A phenylalanine on a loop, just beyond an aspartate on a strand, was the landmark of this site on a Knr4/Smi1-like domain-containing protein from Bacteroidota. The binder was a nanobody, numbered here sequentially along its chain. However plausible, all the structures and binding effects were computed, and none was measured.

Target: MKVNEVIDLIKSTYPDSWFKEVNQEWIKEIESKYSELPKNLKTLYNQLGYGGIGPSHYAIHVLMEPEEIYDPLTAKELAGKLIVGDDFAGCCYAYDTQDNWQFGYIEHTGEFESLEGVYSDFIDFLRALATNEKE

Starting nanobody: QVQLQESGGGLVQPGGSLRLSCAASGSGFEILGMGWYRQDPGKGRELVALIKNAGKLYYAGSVKGRFTISRDNAKNTVYLEMSSLKPEDTAVYYCNAFLVDDDEEFRYFWGQGTQVTVSS

The predicted pose of the binder on its target:
Amino acid sequence: MKVNEVIDLIKSTYPDSWFKEVNQEWIKEIESKYSELPKNLKTLYNQLGYGGIGPSHYAIHVLMEPEEIYDPLTAKELAGKLIVGDDFAGCCYAYDTQDNWQFGYIEHTGEFESLEGVYSDFIDFLRALATNEKE
Amino acid sequence: QVQLQESGGGLVQPGGSLRLSCAASGSGFEILGMGWYRQDPGKGRELVALIKNAGKLYYAGSVKGRFTISRDNAKNTVYLEMSSLKPEDTAVYYCNAFLVDDDEEFRYFWGQGTQVTVSS
């Protein structure tokens, strides 16, 4: 499913959602510090932005660094994992920039777990969220 | 600006009870949820219990049935009622809040921590 089709599905399924434009200077900083974003993720930020789905059902974040969310020790262990989503139930979804931007999530214990073989990327996860097929 | 003020920690014998409180103060935000984490020395913080603005609850498996989280919406205060306490519940307990501010930015805040010691 293409990114624009997932966006349309989110908006039709969760009409109370809100979205705001991504700060492009932040994207440039991330790409300078780490590497170029995955294509689908960049398209998501350009065509949708960040915000609240439903509006407290799920959050789309703009590559937040672990220090913005976690305690110092957990944030150190998560160096290079950039947060793109939050289920508001204690799990964040992230890309591992130091392992080819592998998609995964951060468990309640603060450990990163890969979602390779479950979802191809964050957009595929959002598709599953919008169709009630996630996890 | 948000500030989280915790209270209620202390020393208790196994099987005992404690009540933790955390008050959120400040303006220019909407709190989406509050919760409690706990931390052993040299380890990261782990989630204990969470309450979302809409009243949905989460409990870690190790505390389910023994701990109760509740919220006073009028005061932006969250409580953790801890009963049947065990030595393995000994930790520093941290209040956490996640919120959206008036600029539509997501933010996460931590309290200072309060020590709970369950000593046999």
């Amino acid at each position: 499913m293409k990114v624009n089709e997932v966006i349309d599905l989110i908006k039709s399924t969760y009409p109370d959602s809100w979205f705001k434009e991504v700060n492009q200077e932040w994207i440039k900083e991330i790409e300078s510090k780490y590497s170029e974003l995955p294509k689908n993720l960049k398209t998501l930020y350009n065509q949708l932005g960040y915000g609240g789905i439903g509006p407290s059902h799920y959050a789309i974040h703009v590559l937040m660094e672990p220090e913005e969310i976690y305690d110092p020790l957990t944030a150190k262990e998560l160096a290079g994992k950039l947060i793109v989503g939050d289920d508001f139930a204690g799990c964040c979804y992230a890309y591992d920039t130091q392992d080819n931007w592998q998609f995964g999530y951060i468990e309640h214990t603060g450990e990163f777990e890969s979602l390779e073989g479950v979802y191809s990327d964050f957009i595929d996860f959002l598709r599953a969220l919008a169709t009630n097929e996630k996890e | 600006q948000v500030q989280l003020q915790e209270s209620g920690g202390g020393l208790v014998q196994p099987g005992g009870s404690l009540r933790l409180s955390c008050a959120a103060s400040g303006s220019g935000f909407e709190i989406l949820g509050m919760g409690w984490y706990r931390q052993d020395p040299g380890k990261g913080r782990e989630l204990v219990a969470l309450i979302k603005n809409a009243g949905k609850l989460y409990y870690a498996g190790s505390v389910k049935g023994r701990f109760t989280i509740s919220r006073d919406n009028a005061k932006n205060t969250v409580y953790l009622e801890m009963s049947s306490l065990k030595p393995e519940d000994t930790a520093v307990y941290y209040c956490n809040a996640f919120l959206v501010d008036d600029d539509e930015e997501f933010r996460y805040f931590w309290g200072q921590g309060t020590q709970v010691t369950v000593s046999s």

That phenylalanine, target Phe88, initially met binder Leu32, Lys52 and Phe98. The binder's CDR3 lay across target strands bearing Trp18, Tyr50, His61 and Asp86, while its framework touched target Ile69 to Asp71. The starting nanobody served as the first working design.

## Round 1: CDR3

Together, p.Glu104Thr, p.Glu105Tyr and p.Tyr108Gln likely disfavored complex formation severely. Both glutamates had hydrogen-bonded to target Tyr50, and binder Tyr108 to target His61 and Asp86. The variant could not be placed reliably on the target, leaving the cause unresolved.

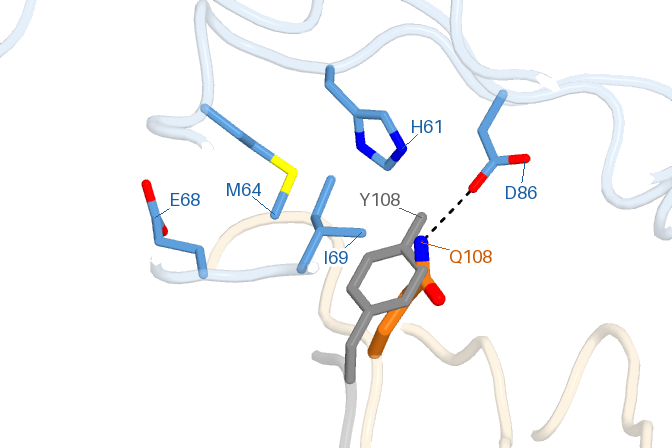
The p.Tyr108Gln swap, with the old side chain gray, the new one orange and target residues including His61 and Asp86 blue. Dashes in these pictures mark polar contacts in a single prediction; only those that persist from model to model count as bonds in the text.

## Round 2: CDR2 and CDR3

Following p.Tyr58Leu, p.Phe98Tyr and p.Glu105Leu, the binder was predicted to hold less tightly. Binder Leu58 traded a hydrogen bond with target His108 for packing on Ala89, and binder Leu105 could not hydrogen-bond to target Tyr50. A new bond from binder Tyr98 to the target's Phe88 backbone apparently did not compensate.

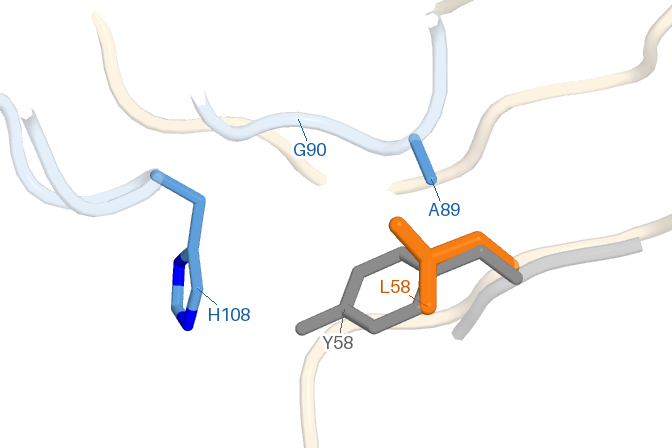
The p.Tyr58Leu swap beside target Ala89, Gly90 and His108.

## Round 3: Positions 50, 104 and 106

For p.Leu50Trp, p.Glu104Met and p.Phe106Asp, predicted affinity declined steeply. No dependable binding pose emerged. Binder Phe106 had rested against target Trp18, Tyr50, Gly51, Ala59 and His61, a largely nonpolar patch that would probably accommodate a carboxylate poorly, though the other swaps may have contributed.

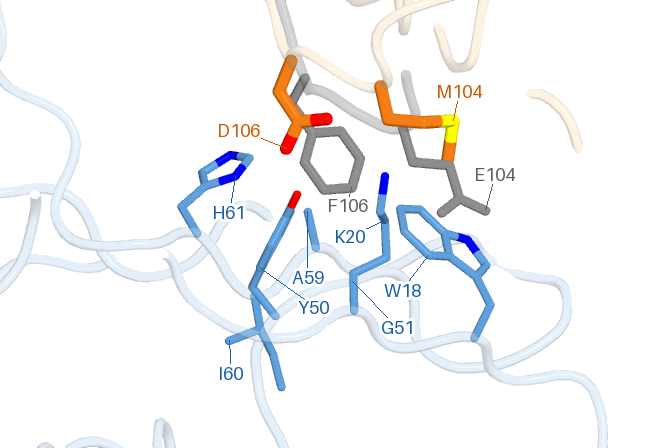
The p.Phe106Asp and p.Glu104Met swaps near target Trp18, Tyr50 and His61.

## Round 4: Positions 58 and 104

There was reason to expect that p.Tyr58Val with p.Glu104Arg made binding stronger. Binder Val58 left target His108 for Ala89, and binder Arg104 stayed against target Trp18. Binder Glu105 gained a salt bridge to target Lys20, and binder Phe106 reached target Gly52 and Phe88, so the benefit may have been indirect. Both swaps entered the working design.

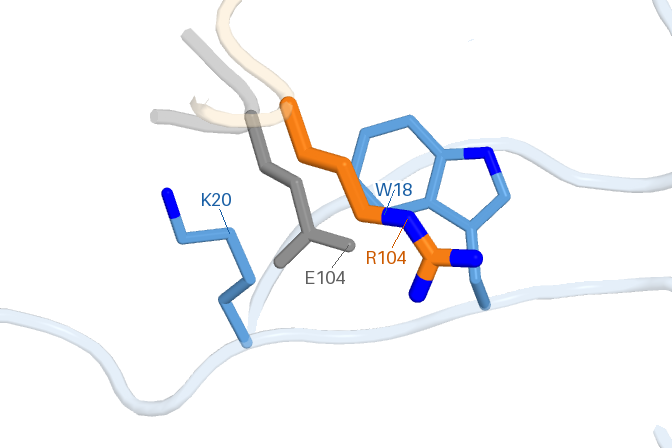
The p.Glu104Arg swap beside target Trp18 and Lys20.

## Round 5: Positions 54 and 103

Next to the working design, the variant with p.Ala54Met and p.Asp103Pro was predicted to bind worse. Neither residue at binder position 54 made a lasting contact. Proline lost the backbone hydrogen bond from binder Asp103 to target Lys20, but the binder's Arg104 backbone picked one up, so the contacts explained little.

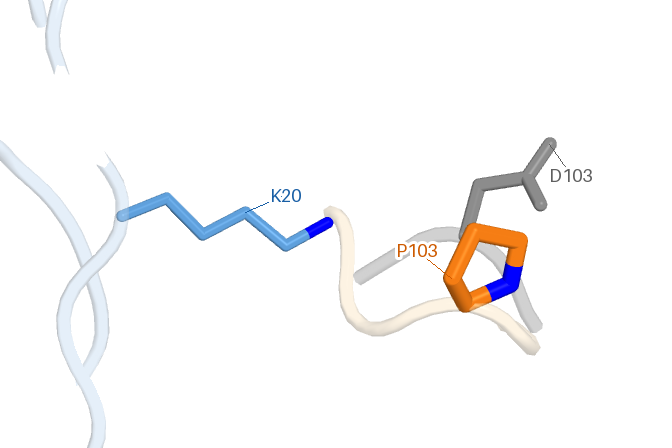
The p.Asp103Pro swap beside target Lys20.

## Round 6: Positions 103 and 106

Combining p.Asp103Pro with p.Phe106Val likely disfavored complex formation strongly. Binder Val106 kept target Trp18, His61 and Phe88 but lost Gly51, Gly52 and Ala59. The proline had accompanied a smaller decline in round 5, which suggested that valine was too short to cover this patch.

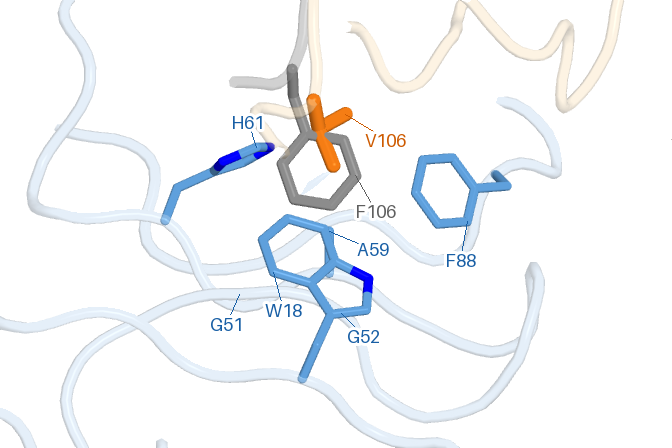
The p.Phe106Val swap among target Trp18, Gly51, Ala59 and His61.

## Round 7: CDR1 and CDR3

With p.Gly33Tyr and p.Val100Leu, the binder was expected to bind more tightly. Where glycine had offered no steady contact, binder Tyr33 hydrogen-bonded to target Asp86 and packed against it and Phe88. Binder Leu100 settled on target Trp18, which valine had by then only grazed. Both plausibly filled unused space, and both joined the working design.

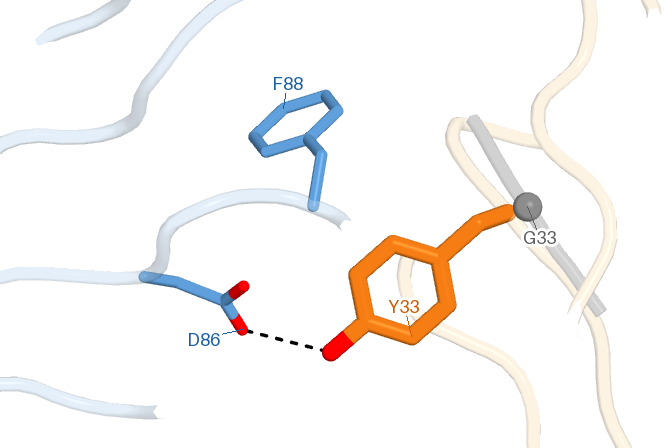
The p.Gly33Tyr swap beside target Asp86 and Phe88.

## Round 8: Positions 33 and 58

The affinity forecast for p.Tyr33Asn with p.Val58Thr was a large decline. Binder Asn33 bonded to the target's Phe88 backbone but gave up the ring packing and the bond to Asp86, probably a poor trade. Binder Thr58 only brushed target Ala89.

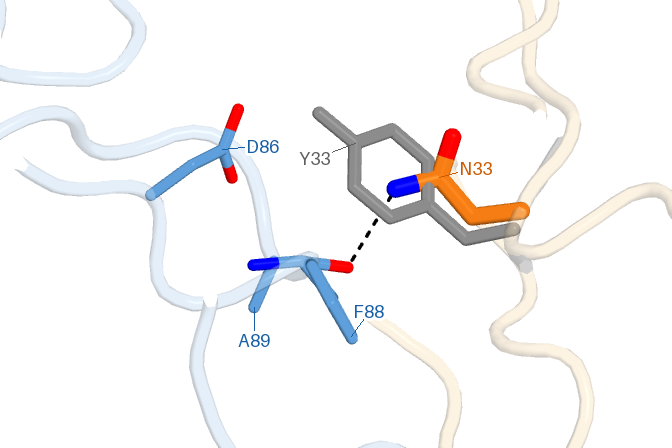
The p.Tyr33Asn swap near target Asp86, Phe88 and Ala89.

## Round 9: Positions 33 and 50

The pair p.Tyr33Phe and p.Leu50Trp was expected to make binding much weaker. Lacking the hydroxyl, binder Phe33 kept target Phe88 but lost Asp86. Binder Trp50 pressed against target Phe88 to Gly90, while binder Leu47 and Lys52 lost hydrogen bonds to the target backbone, hinting that its bulk displaced neighbors.

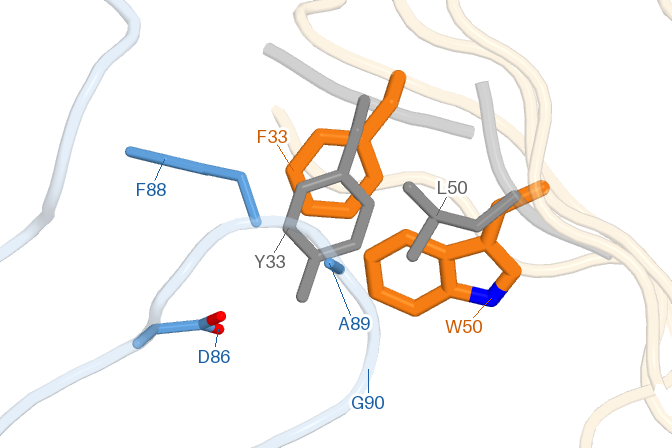
The p.Leu50Trp and p.Tyr33Phe swaps near target Asp86, Phe88, Ala89 and Gly90.

## Round 10: Positions 52, 98 and 104

The variant carrying p.Lys52Arg, p.Phe98Met and p.Arg104Leu was predicted to bind better than the working design. Binder Arg52 stayed on target Phe88 but lost lysine's bond to the Ser56 backbone. Flexible binder Met98 packed on target Asp86 and Phe88, leaving Ala59 and His61. Binder Leu104 met target Trp18, and its backbone bond moved from target Lys20 to Tyr50. Better nonpolar fit may have helped, and all three were carried forward.

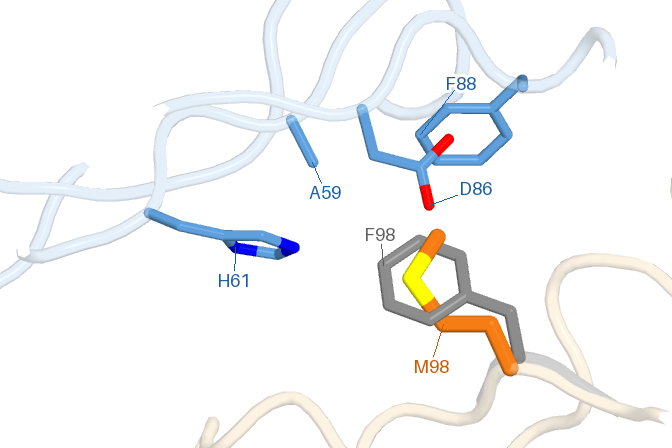
The p.Phe98Met swap among target Ala59, His61, Asp86 and Phe88.

## Round 11: Positions 100 and 104

The reversions p.Leu100Val and p.Leu104Arg likely left complex formation about unchanged. Both residues still packed on target Trp18, although position 104 lost its backbone bond to target Tyr50. This surface seemed tolerant, and the working design kept its leucines.

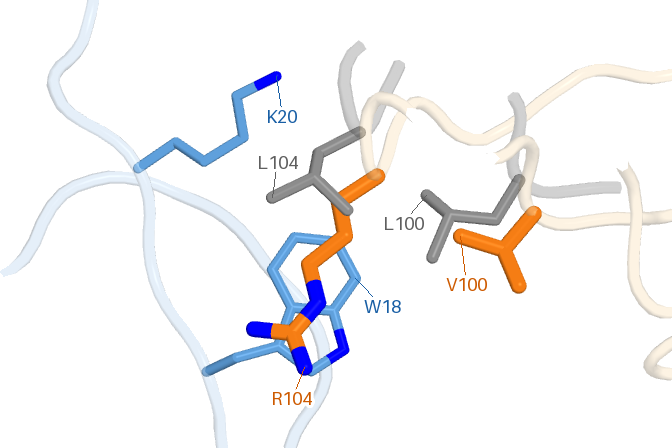
The p.Leu104Arg and p.Leu100Val swaps near target Trp18 and Lys20.

## Round 12: Positions 98 and 108

After p.Met98Tyr and p.Tyr108Leu, modelled binding was far less tight. Binder Leu108 retained target Ile69 but lost Met64 and the hydrogen bonds to His61 and Asp86. Binder Tyr98 bonded to target Asp86 while binder Tyr33 lost it, suggesting competition for that carboxylate.

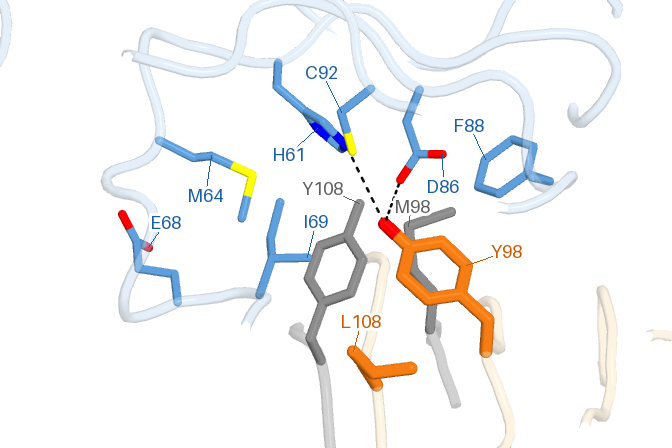
The p.Tyr108Leu and p.Met98Tyr swaps near target His61, Ile69, Asp86 and Phe88.

## Round 13: Positions 32 and 58

For p.Leu32Gln with p.Val58Thr, predicted affinity showed no real departure from the working design. Binder Gln32 still packed on target Phe88, and binder Thr58 kept target Ala89 while bonding to its backbone. Neither swap was kept, but this tolerance of threonine pointed toward p.Tyr33Asn as the problem in round 8.

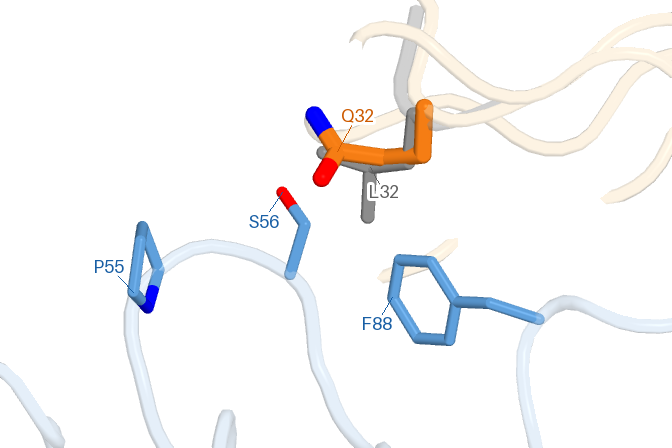
The p.Leu32Gln swap near target Pro55, Ser56 and Phe88.

## Round 14: Positions 52 and 106

There were grounds to expect that p.Arg52Leu with p.Phe106Ile made binding weaker. Binder Leu52 preserved the packing on target Phe88. Binder Ile106 held target Trp18 and His61 but lost Tyr50, Gly51 and Ala59, suggesting again that a branched chain could not replace the flat ring.

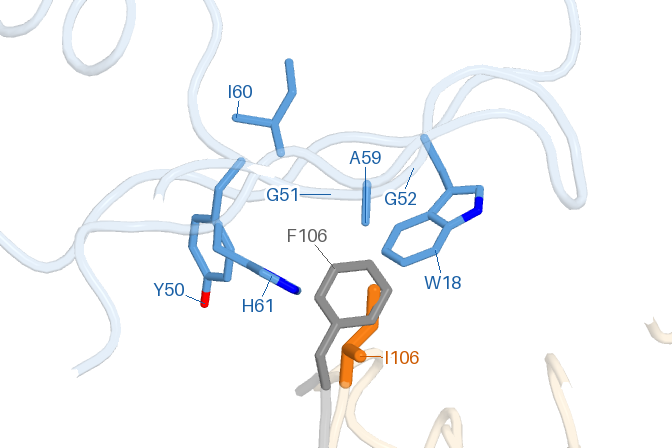
The p.Phe106Ile swap among target Trp18, Tyr50, Gly51, Ala59 and His61.

## Round 15: Positions 32, 33 and 103

Against the working design, the variant with p.Leu32Phe, p.Tyr33Ile and p.Asp103Glu was computed to bind far worse. Binder Phe32 left target Phe88, binder Ile33 lost target Asp86, and binder Glu103 scarcely reached target Lys20. New bonds from binder Arg52 to the target backbone apparently could not offset these losses.

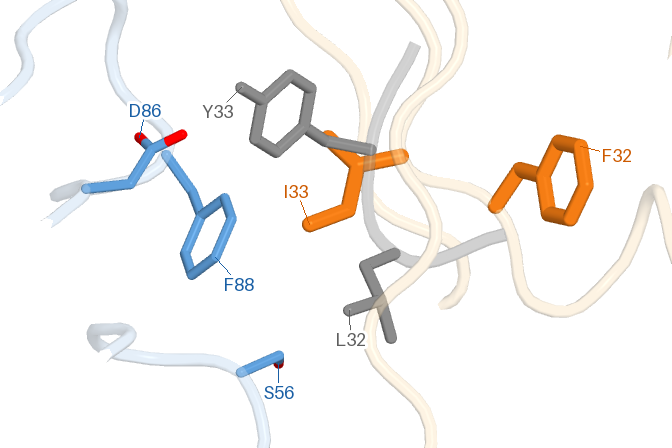
The p.Tyr33Ile and p.Leu32Phe swaps near target Ser56, Asp86 and Phe88.

## Round 16: Positions 54, 56 and 98

Together, p.Ala54Asp, p.Lys56Ile and p.Met98Lys likely disfavored complex formation. Binder positions 54 and 56 made no stable contact before or after. Binder Lys98 formed a salt bridge with target Asp86, but binder Tyr33 lost its hold there, so the charge pair may have displaced a more useful interaction.

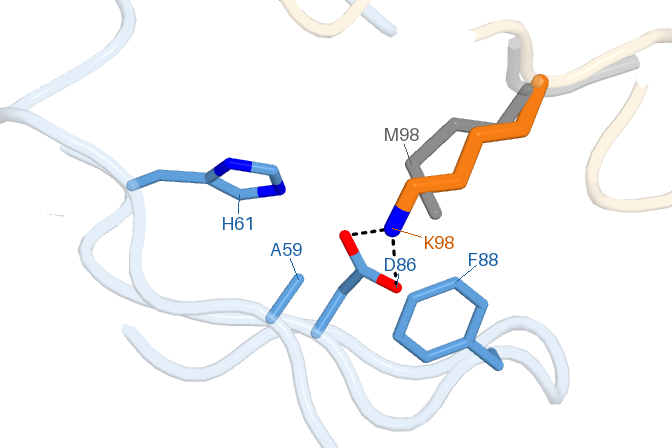
The p.Met98Lys swap near target His61, Asp86 and Phe88.

## Round 17: Positions 98 and 106

Following p.Met98Tyr and p.Phe106His, the binder was predicted to bind much less tightly. Binder His106, smaller and more polar than phenylalanine, lost target Tyr50 and Ala59. Binder Tyr98 shifted from target Asp86 to His61, and binder Tyr33 stopped packing on target Asp86. Either swap could have been responsible.

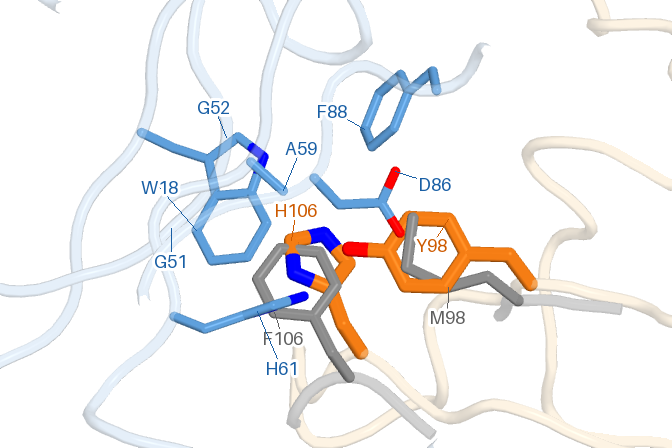
The p.Phe106His and p.Met98Tyr swaps near target Trp18, His61, Asp86 and Phe88.

## Round 18: Positions 100 and 108

With p.Leu100Pro and p.Tyr108Trp, computed affinity fell sharply. The model gave no trustworthy pose to inspect. Proline may have distorted CDR3 near target Trp18, and tryptophan lacked the hydroxyl that suited binder Tyr108 to target His61 and Asp86.

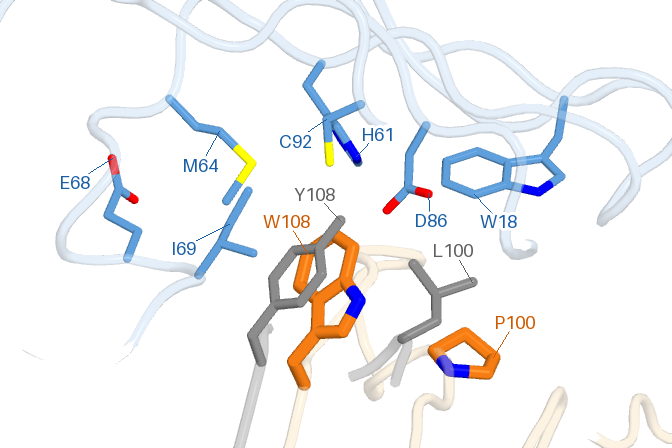
The p.Tyr108Trp and p.Leu100Pro swaps near target Trp18, His61, Ile69 and Asp86.

## The design and the site

The best design came from round 10, with a confidently modelled interface and far better predicted binding than the start. Its net swaps were p.Gly33Tyr, p.Lys52Arg, p.Tyr58Val, p.Phe98Met, p.Val100Leu and p.Glu104Leu.

Final nanobody: QVQLQESGGGLVQPGGSLRLSCAASGSGFEILYMGWYRQDPGKGRELVALIRNAGKLVYAGSVKGRFTISRDNAKNTVYLEMSSLKPEDTAVYYCNAMLLDDDLEFRYFWGQGTQVTVSS

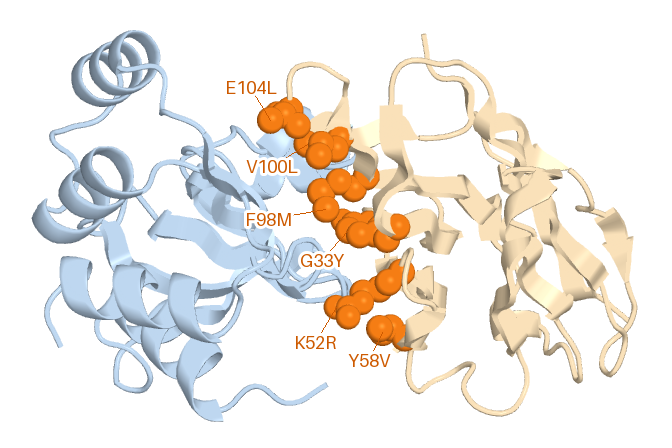
The whole final complex, with the target pale blue, the binder pale orange and side chains differing from the start as orange spheres.

No swap was tested alone, so these preferences remained inferences. The predictions favored three aromatic anchors on the binder: Phe106 across the target's Trp18 to His61 patch, Tyr33 against target Phe88 with its hydroxyl toward Asp86, and Tyr108 bonding to target His61 and Asp86. Every variant replacing one of them was predicted to bind worse.

Around these, the predictions favored flexible, uncharged binder Met98, a small side chain at 58 facing target Ala89, and binder Asp103 and Glu105 near target Lys20. Binder positions 100 and 104 accepted valine or leucine, and arginine or leucine, respectively, against target Trp18. Binder framework residues Arg45, Leu47 and Trp110 supplied untested supporting contacts. The predictions argued against tryptophan at binder position 50, tyrosine or lysine at 98, proline at 100 or 103, and new bonds to target Asp86 made at the expense of binder Tyr33.